# A nanobody against a Lysinibacillus DUF1659 protein

A glycine lay within a helix of the target, a DUF1659 domain-containing protein from Lysinibacillus. Lacking a side chain, it left an opening among its larger neighbors. The binder was a 124-residue nanobody, whose three variable loops are called CDR1, CDR2 and CDR3.

Target sequence: MANENFLHATLRLKYVEGYNEQNEPTFTTKSYRNIAKTHSVEDLVAVAQGMASLSSQALAGIEKQETSELT

Starting nanobody: QVQLVESGGGLVQAGGSLRLSCAASERLSSFLAMGWFRQAPGKEREFVAAIEGKLGMTDYADSVKGRFTISRDNNKNTISLQMNSLKPEDTAVYYCAALHKGVISPSSEDDAHWGQGTQVTVSS

Folding the sequences together gives this model.
Amino acid sequence: MANENFLHATLRLKYVEGYNEQNEPTFTTKSYRNIAKTHSVEDLVAVAQGMASLSSQALAGIEKQETSELT
Amino acid sequence: QVQLVESGGGLVQAGGSLRLSCAASERLSSFLAMGWFRQAPGKEREFVAAIEGKLGMTDYADSVKGRFTISRDNNKNTISLQMNSLKPEDTAVYYCAALHKGVISPSSEDDAHWGQGTQVTVSS
């Protein structure tokens, strides 16, 4: 029987860094490691909004990346 | 109204350490985030460090990473900034800031509560 075992997760905040020669936005990413599997999407969005509220750069996106072991 | 009171500033030689504290008039759980900003004479206020209110995750300006550590004590309603390996470039007035929960679309400067500031002076 196969199992999925959570290993870790990272919360990624994507900020507008500037604009390129085609006037398209460019981005920089801030990563927060050690996200527990038990943290809800609502809590993670609140974290992202809190961190972004103290930044001078505009928040463009919020991502969660999970890594699990399959056995 | 939320009150934030900073302490721990002073004069220190380069390479030295200081620990700043910020006492809040409310429980820290009332805030989406708290942090430290600094302003040197003739410069704009700049971000130093933040700790968000839900999970306690931290962030730092690149210029202070590895030297400064923000922490919180929920029992004392304080956040702290441990500043190690201080440089003359760290000389500034340091401000505690907090963003209260219940702000639906926060703006970082208009919606934040600010302390009065504490002077940190690093001599060469």
């Amino acid at each position: 029987m196969a199992n999925e075992n959570f290993l870790h997760a990272t919360l990624r905040l994507k900020y507008v860094e500037g604009y390129n020669e085609q006037n398209e936005p460019t981005f920089t990413t801030k990563s927060y490691r050690n996200i527990a599997k038990t943290h809800s999407v609502e809590d993670l969005v609140a974290v992202a909004q809190g961190m972004a509220s103290l930044s001078s750069q505009a928040l463009a996106g919020i991502e969660k990346q999970e890594t699990s072991e399959l056995t | 109204q939320v009150q934030l009171v900073e302490s721990g500033g002073g004069l220190v030689q380069a390479g030295g350490s200081l620990r700043l504290s910020c006492a809040a008039s409310e429980r820290l759980s009332s805030f989406l985030a708290m942090g430290w900003f600094r302003q040197a004479p003739g410069k704009e206020r700049e971000f130093v460090a933040a700790i968000e209110g839900k999970l306690g995750m931290t962030d730092y300006a690149d210029s202070v990473k590895g030297r400064f550590t923000i922490s919180r004590d929920n029992n004392k309603n304080t956040i702290s900034l441990q500043m190690n390996s201080l440089k003359p470039e760290d000389t500034a007035v340091y401000y505690c800031a907090a963003l209260h929960k219940g702000v639906i679309s926060p703006s970082s400067e208009d919606d934040a509560h600010w302390g009065q500031g504490t002077q940190v002076t690093v001599s060469s």

Every structure and outcome here was computed, and none came from a laboratory measurement. Residues were numbered sequentially along each chain, without an antibody numbering scheme. Each design made replacements in the incumbent, the best binder so far. The first incumbent was the starting nanobody, which could not be placed reliably on the target.

## Design 1: methionine 57 to tryptophan, serine 108 to isoleucine

The binder's Met57 in CDR2 and Ser108 in CDR3 had no known partners. With these replacements, the target was predicted to be held about equally tightly. The larger hydrophobic side chains left the placement unresolved, and neither was kept.

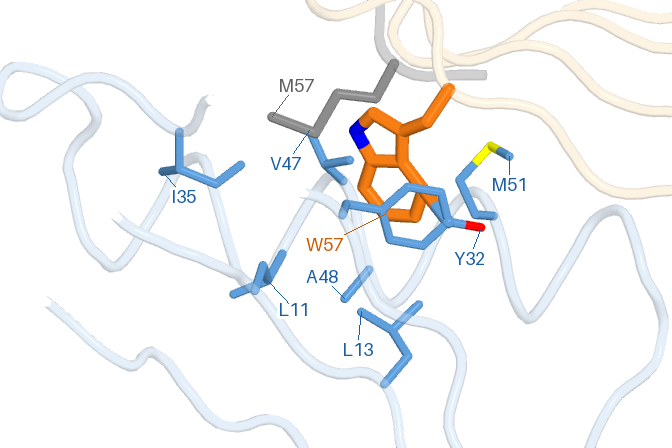
Methionine 57 to tryptophan is shown near target Tyr32, Ile35, Val47 and Met51, with the old side chain gray, the new one orange and target residues blue. Dashes in these pictures mark polar contacts in a single prediction; some don't hold up in repeat predictions, and the text doesn't count them.

## Design 2: alanine 33 to histidine, methionine 57 to arginine

The binder's Ala33 in CDR1, like Met57, had no established contacts. The pair seemed unfavorable to predicted binding and was dropped. With neither complex well defined, contacts could not explain the decline.

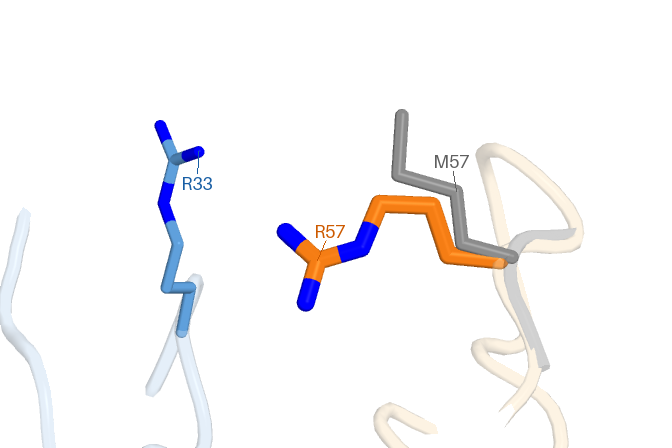
Methionine 57 to arginine is shown with target Arg33, the old binder laid onto the new pose.

## Design 3: leucine 99 to phenylalanine

The binder's Leu99, in CDR3, also lacked an assigned partner. Relative to the incumbent, this replacement made a better predicted binder and was carried forward. A credible complex emerged, with Phe99 against target Ser53 and Leu54. The ring probably reached the end of the helix more fully than leucine could.

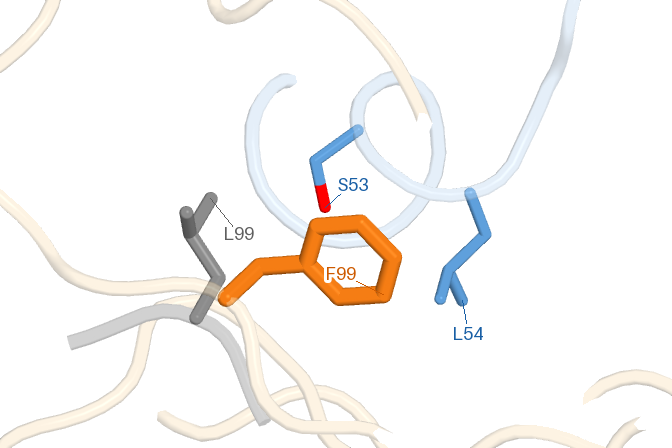
Leucine 99 to phenylalanine is shown beside target Ser53 and Leu54.

## Design 4: phenylalanine 99 to arginine, proline 106 to alanine

In CDR3, Phe99 rested on target Ser53 and Leu54, while Pro106 grazed that serine. Predicted affinity was higher, and this design became the incumbent.

Arg99 lay against target Ser53 and hydrogen-bonded to its backbone. Ala106 had no lasting partner, and binder Ala50 lost its packing on target Leu54. Carbonyls at a helix end often welcome a donor such as arginine, although neither replacement was tested alone.

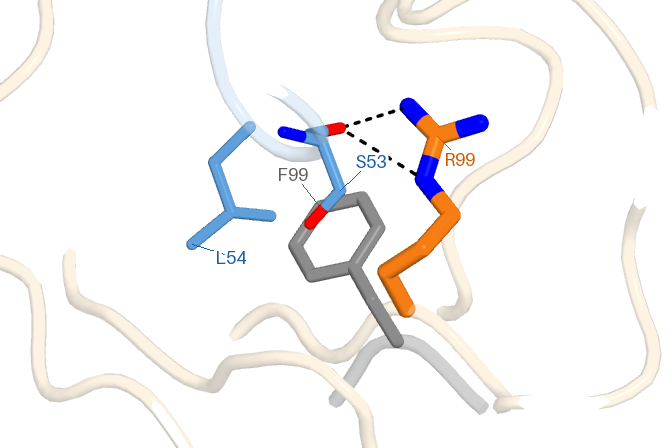
Phenylalanine 99 to arginine is shown beside target Ser53 and Leu54.

## Design 5: glutamate 52 to proline, serine 108 to threonine

Glu52 in CDR2 covered target Val47, Gly50 and Met51, the glycine opening and its rim. Binder Ser108 made no consistent contact. The pair was predicted to make the nanobody bind far worse and was rejected. The complex lost its definition, perhaps because proline distorted CDR2, though threonine could not be cleared.

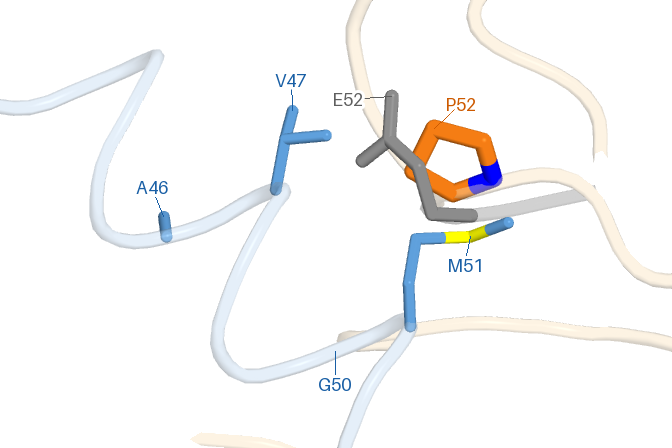
Glutamate 52 to proline is shown with target Ala46, Val47, Gly50 and Met51.

## Design 6: glutamate 52 to tyrosine

This time the binder's Glu52, over target Val47, Gly50 and Met51, was replaced alone. The computed verdict was greatly worsened binding, so glutamate stayed. No dependable placement remained, suggesting that the shallow opening could not accommodate a rigid aromatic ring.

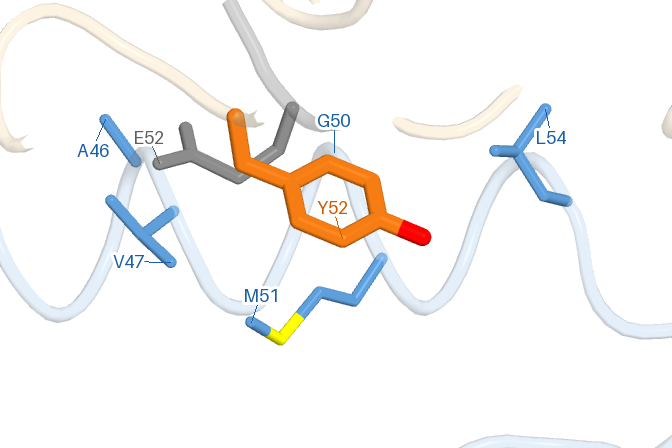
Glutamate 52 to tyrosine is shown with target Ala46, Val47, Gly50, Met51 and Leu54.

## Design 7: leucine 32 to tryptophan, lysine 54 to proline, aspartate 59 to asparagine

Leu32 in CDR1 touched target Ser53. In CDR2, Lys54 lay against target Ala46 and formed a salt bridge with Asp43. Binder Asp59 formed another with target Lys30, hydrogen-bonded to Tyr32, and packed against Tyr32 and Met51.

Had these replacements been adopted, the target would have been held far more weakly, according to the prediction. The placement became uncertain. Removing the charges behind both salt bridges was a plausible cause, as were the added bulk and the proline.

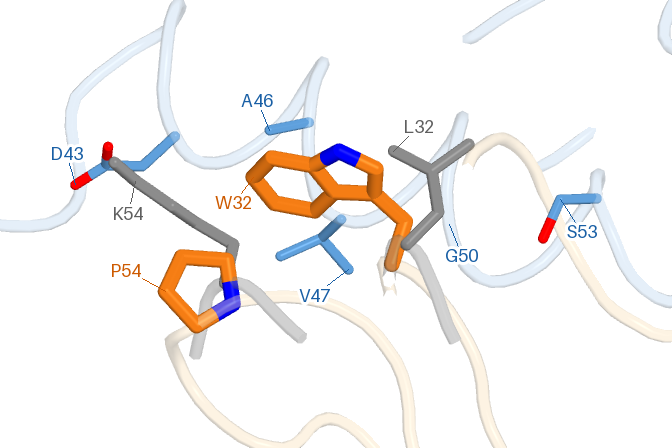
Leucine 32 to tryptophan and lysine 54 to proline are shown with target Asp43, Ala46 and Ser53, the variant laid onto the earlier pose.

## Design 8: arginine 99 to leucine, serine 107 to proline

In CDR3, Arg99 hydrogen-bonded to the backbone of target Ser53, while Ser107 had no regular partner. The pair appeared unfavorable to modelled binding and was discarded. No reliable complex formed. Leucine could not supply arginine's hydrogen bond, and proline may also have constrained the loop.

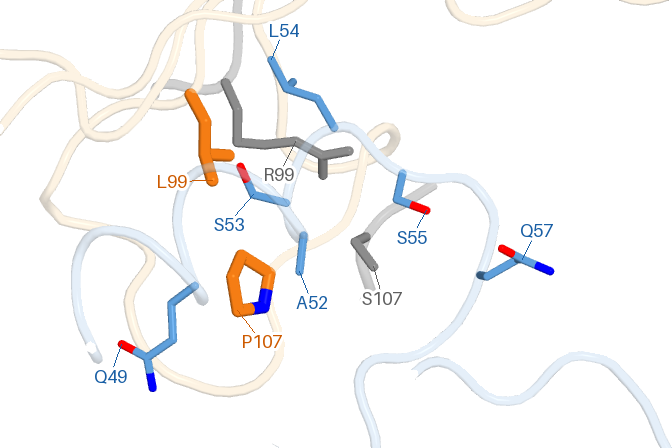
Arginine 99 to leucine and serine 107 to proline are shown near target Gln49, Ser53, Leu54 and Ser55.

## Design 9: threonine 58 to phenylalanine, aspartate 59 to leucine, serine 107 to leucine

Thr58 in CDR2 brushed target Tyr32 and Met51, neighboring Asp59 made its polar bonds to target Lys30 and Tyr32, and binder Ser107 was unengaged. This made a much poorer predicted binder than the incumbent, which stayed. The docking was again unclear. Leucine could make neither of aspartate's bonds, a likely cost that was not isolated.

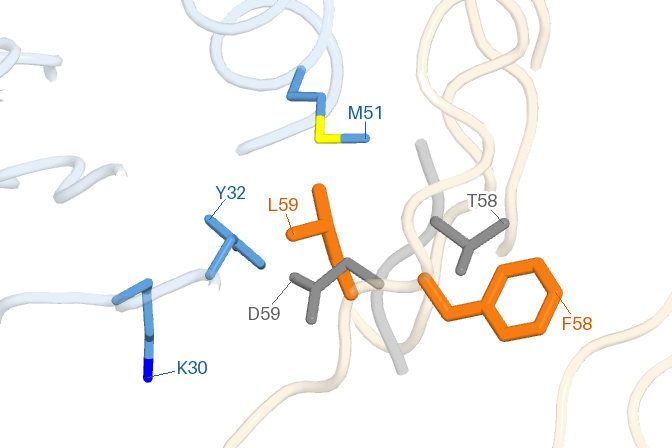
Aspartate 59 to leucine and threonine 58 to phenylalanine are shown with target Lys30, Tyr32 and Met51.

## Design 10: isoleucine 104 to valine, glutamate 109 to arginine, alanine 112 to leucine

None of these CDR3 residues touched the target consistently. The variant's expected affinity was higher, and all three replacements were retained.

Leu112 packed against target Leu54, Arg109 lightly met target Leu54 and Ser56, and Val104 remained unengaged. Better cover for the hydrophobic target leucine may have helped, but the credit belonged to the set.

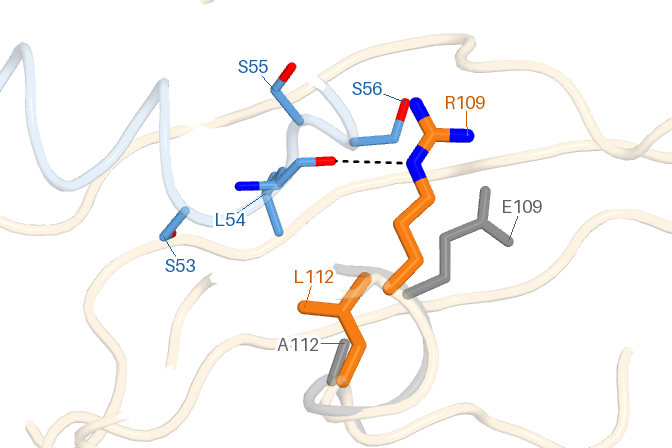
Alanine 112 to leucine and glutamate 109 to arginine are shown with target Ser53, Leu54, Ser55 and Ser56.

## Design 11: leucine 32 to arginine, glutamate 52 to arginine, leucine 55 to methionine

The binder's Leu32 met target Ser53, and its Glu52 covered the glycine opening. Leu55 in CDR2 rested on target His39, Asp43 and Val47. The modelled nanobody bound far worse, and the set was abandoned. It had no trustworthy placement. Arginine may have crowded the opening, though any of the three could have contributed.

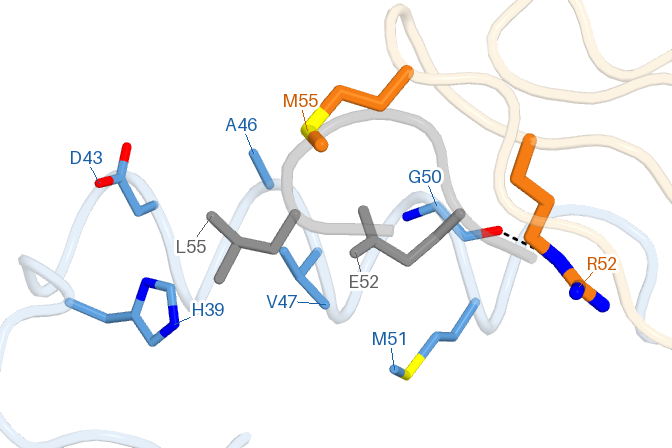
Glutamate 52 to arginine and leucine 55 to methionine are shown with target His39, Asp43, Val47, Gly50 and Met51.

## Design 12: alanine 50 to valine, arginine 99 to lysine, serine 105 to proline

Ala50 in CDR2 only skimmed target Met51 and Leu54. In CDR3, Arg99 bonded to the backbone of target Ser53, and Ser105 had no stable partner. The verdict was improved predicted binding, making this the incumbent.

Binder Val50 and framework Phe37 now pressed on target Leu54. Lys99 still touched target Ser53 without the hydrogen bond, and Pro105 stayed unengaged. Binder Leu32, Ala33 and Leu55 lost their packing on target Ser53, Leu54 and Asp43, respectively. A snugger pocket for the target leucine possibly outweighed these losses.

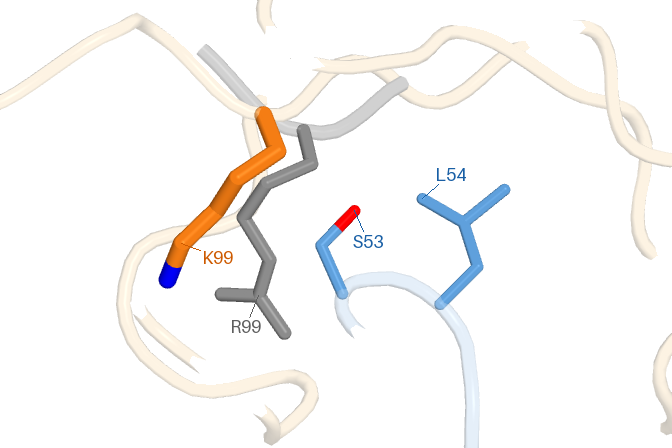
Arginine 99 to lysine is shown beside target Ser53 and Leu54.

## Design 13: glutamate 52 to tyrosine, lysine 54 to isoleucine

In CDR2, Glu52 still covered the glycine opening, and Lys54 touched target Ala46 and paired with Asp43. Adopting these replacements was predicted to loosen the hold greatly, so the incumbent remained. The complex became indeterminate. Tyrosine alone had done that before, leaving the cost of the missing salt bridge unknown.

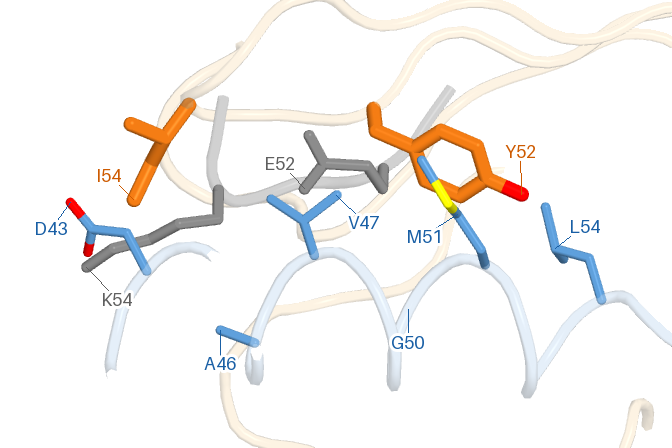
Glutamate 52 to tyrosine and lysine 54 to isoleucine are shown with target Asp43, Ala46, Val47, Gly50 and Met51.

## Design 14: lysine 99 to leucine

The binder's Lys99 lay against target Ser53. Its replacement seemed strongly unfavorable to computed binding and was not kept.

Leu99 only grazed target Gly50 and Ser53. Binder Arg109 lost a hydrogen bond to the backbone of target Leu54 and its packing on Ser56, although binder Phe47 and Pro105 gained contacts with target Leu54 and Ser53, respectively. Since phenylalanine had also beaten leucine here, reach or shape probably mattered more than charge alone.

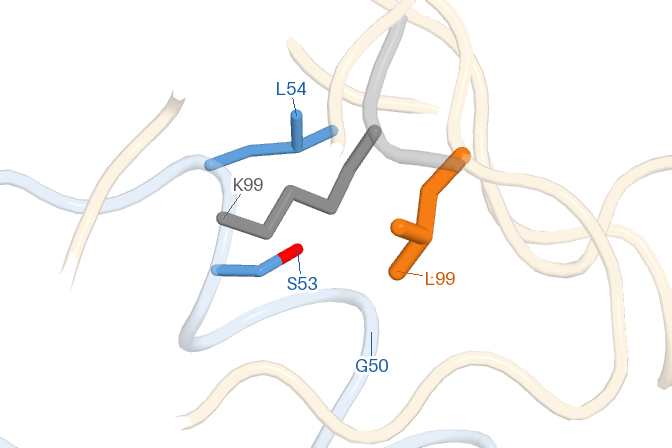
Lysine 99 to leucine is shown with target Gly50, Ser53 and Leu54.

## Design 15: glutamate 52 to tyrosine, lysine 99 to leucine

The binder's Glu52 sat over the glycine opening and its Lys99 on target Ser53. Relative to the incumbent, the combination made a far poorer predicted binder and was rejected. No convincing complex remained, consistent with each replacement's separate result.

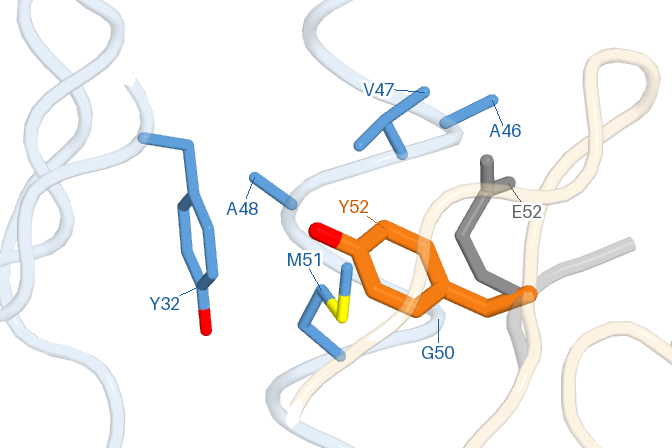
Glutamate 52 to tyrosine is shown with target Ala46, Val47, Gly50 and Met51, the variant laid onto the earlier pose.

## Design 16: glutamate 52 to threonine, proline 105 to glutamate

The binder's Glu52 contacted target Val47, Gly50 and Met51, whereas its Pro105 had no persistent partner. Predicted affinity was higher, and both replacements were kept.

Thr52 preserved all three contacts, and Glu105 remained unengaged. Binder Phe47, Asp59 and Ala106 gained packing on target Leu54, Met51 and Gln49, respectively. Compact, uncharged threonine plausibly suited the largely nonpolar opening, although removing proline may also have let CDR3 settle.

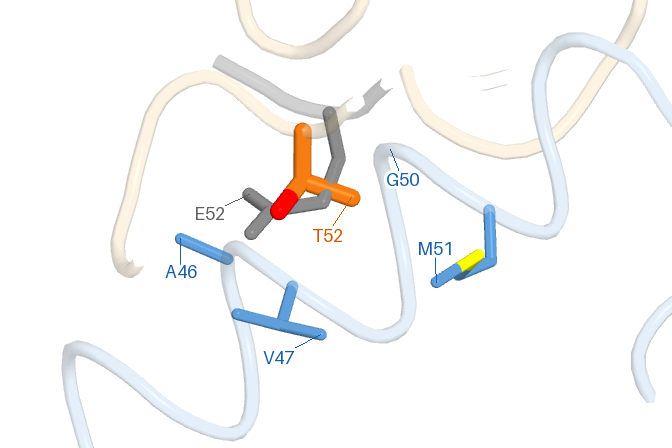
Glutamate 52 to threonine is shown with target Ala46, Val47, Gly50 and Met51.

## What the target wanted

Design 16 was the best overall, with a confidently modelled interface and far better predicted binding than the start. It carried Val50, Thr52, Lys99, Val104, Glu105, Ala106, Arg109 and Leu112.

Final nanobody: QVQLVESGGGLVQAGGSLRLSCAASERLSSFLAMGWFRQAPGKEREFVAVITGKLGMTDYADSVKGRFTISRDNNKNTISLQMNSLKPEDTAVYYCAAKHKGVVEASSRDDLHWGQGTQVTVSS

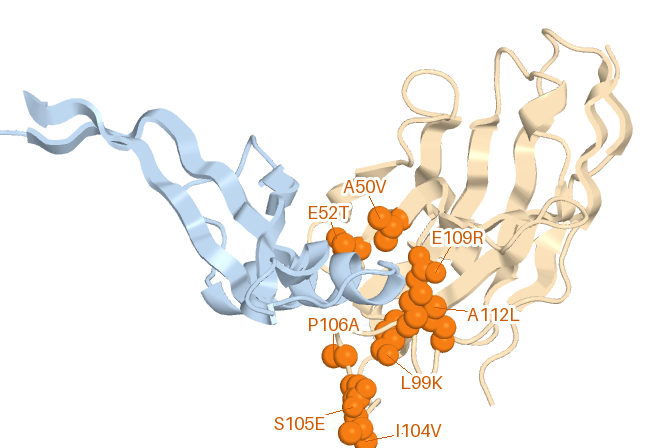
The final complex is shown with the target pale blue, the binder pale orange and side chains that differ from the start as orange spheres.

The predictions favored hydrophobic cover for target Leu54, finally supplied by binder Phe37, Phe47 and Val50. Over target Gly50 they favored compact Thr52, with binder Ala33 alongside. Binder Leu55 and Met57 covered target Val47, and also reached target His39 and Ile35, respectively.

Complementary charges flanked this core, with binder Lys54 facing target Asp43 and binder Asp59 facing target Lys30 and Tyr32. Every design that removed either charge fared far worse, though always with other replacements. At the helix end, the predictions favored a long side chain such as Lys99 against target Ser53, while binder Arg109 hydrogen-bonded to the backbone of target Ser53, Leu54 and Ser55.

The clearest things to avoid in the binder were tyrosine at position 52 and leucine at position 99, each predicted to be harmful on its own. Proline and arginine at position 52 were also suspect, but were tried only in combinations.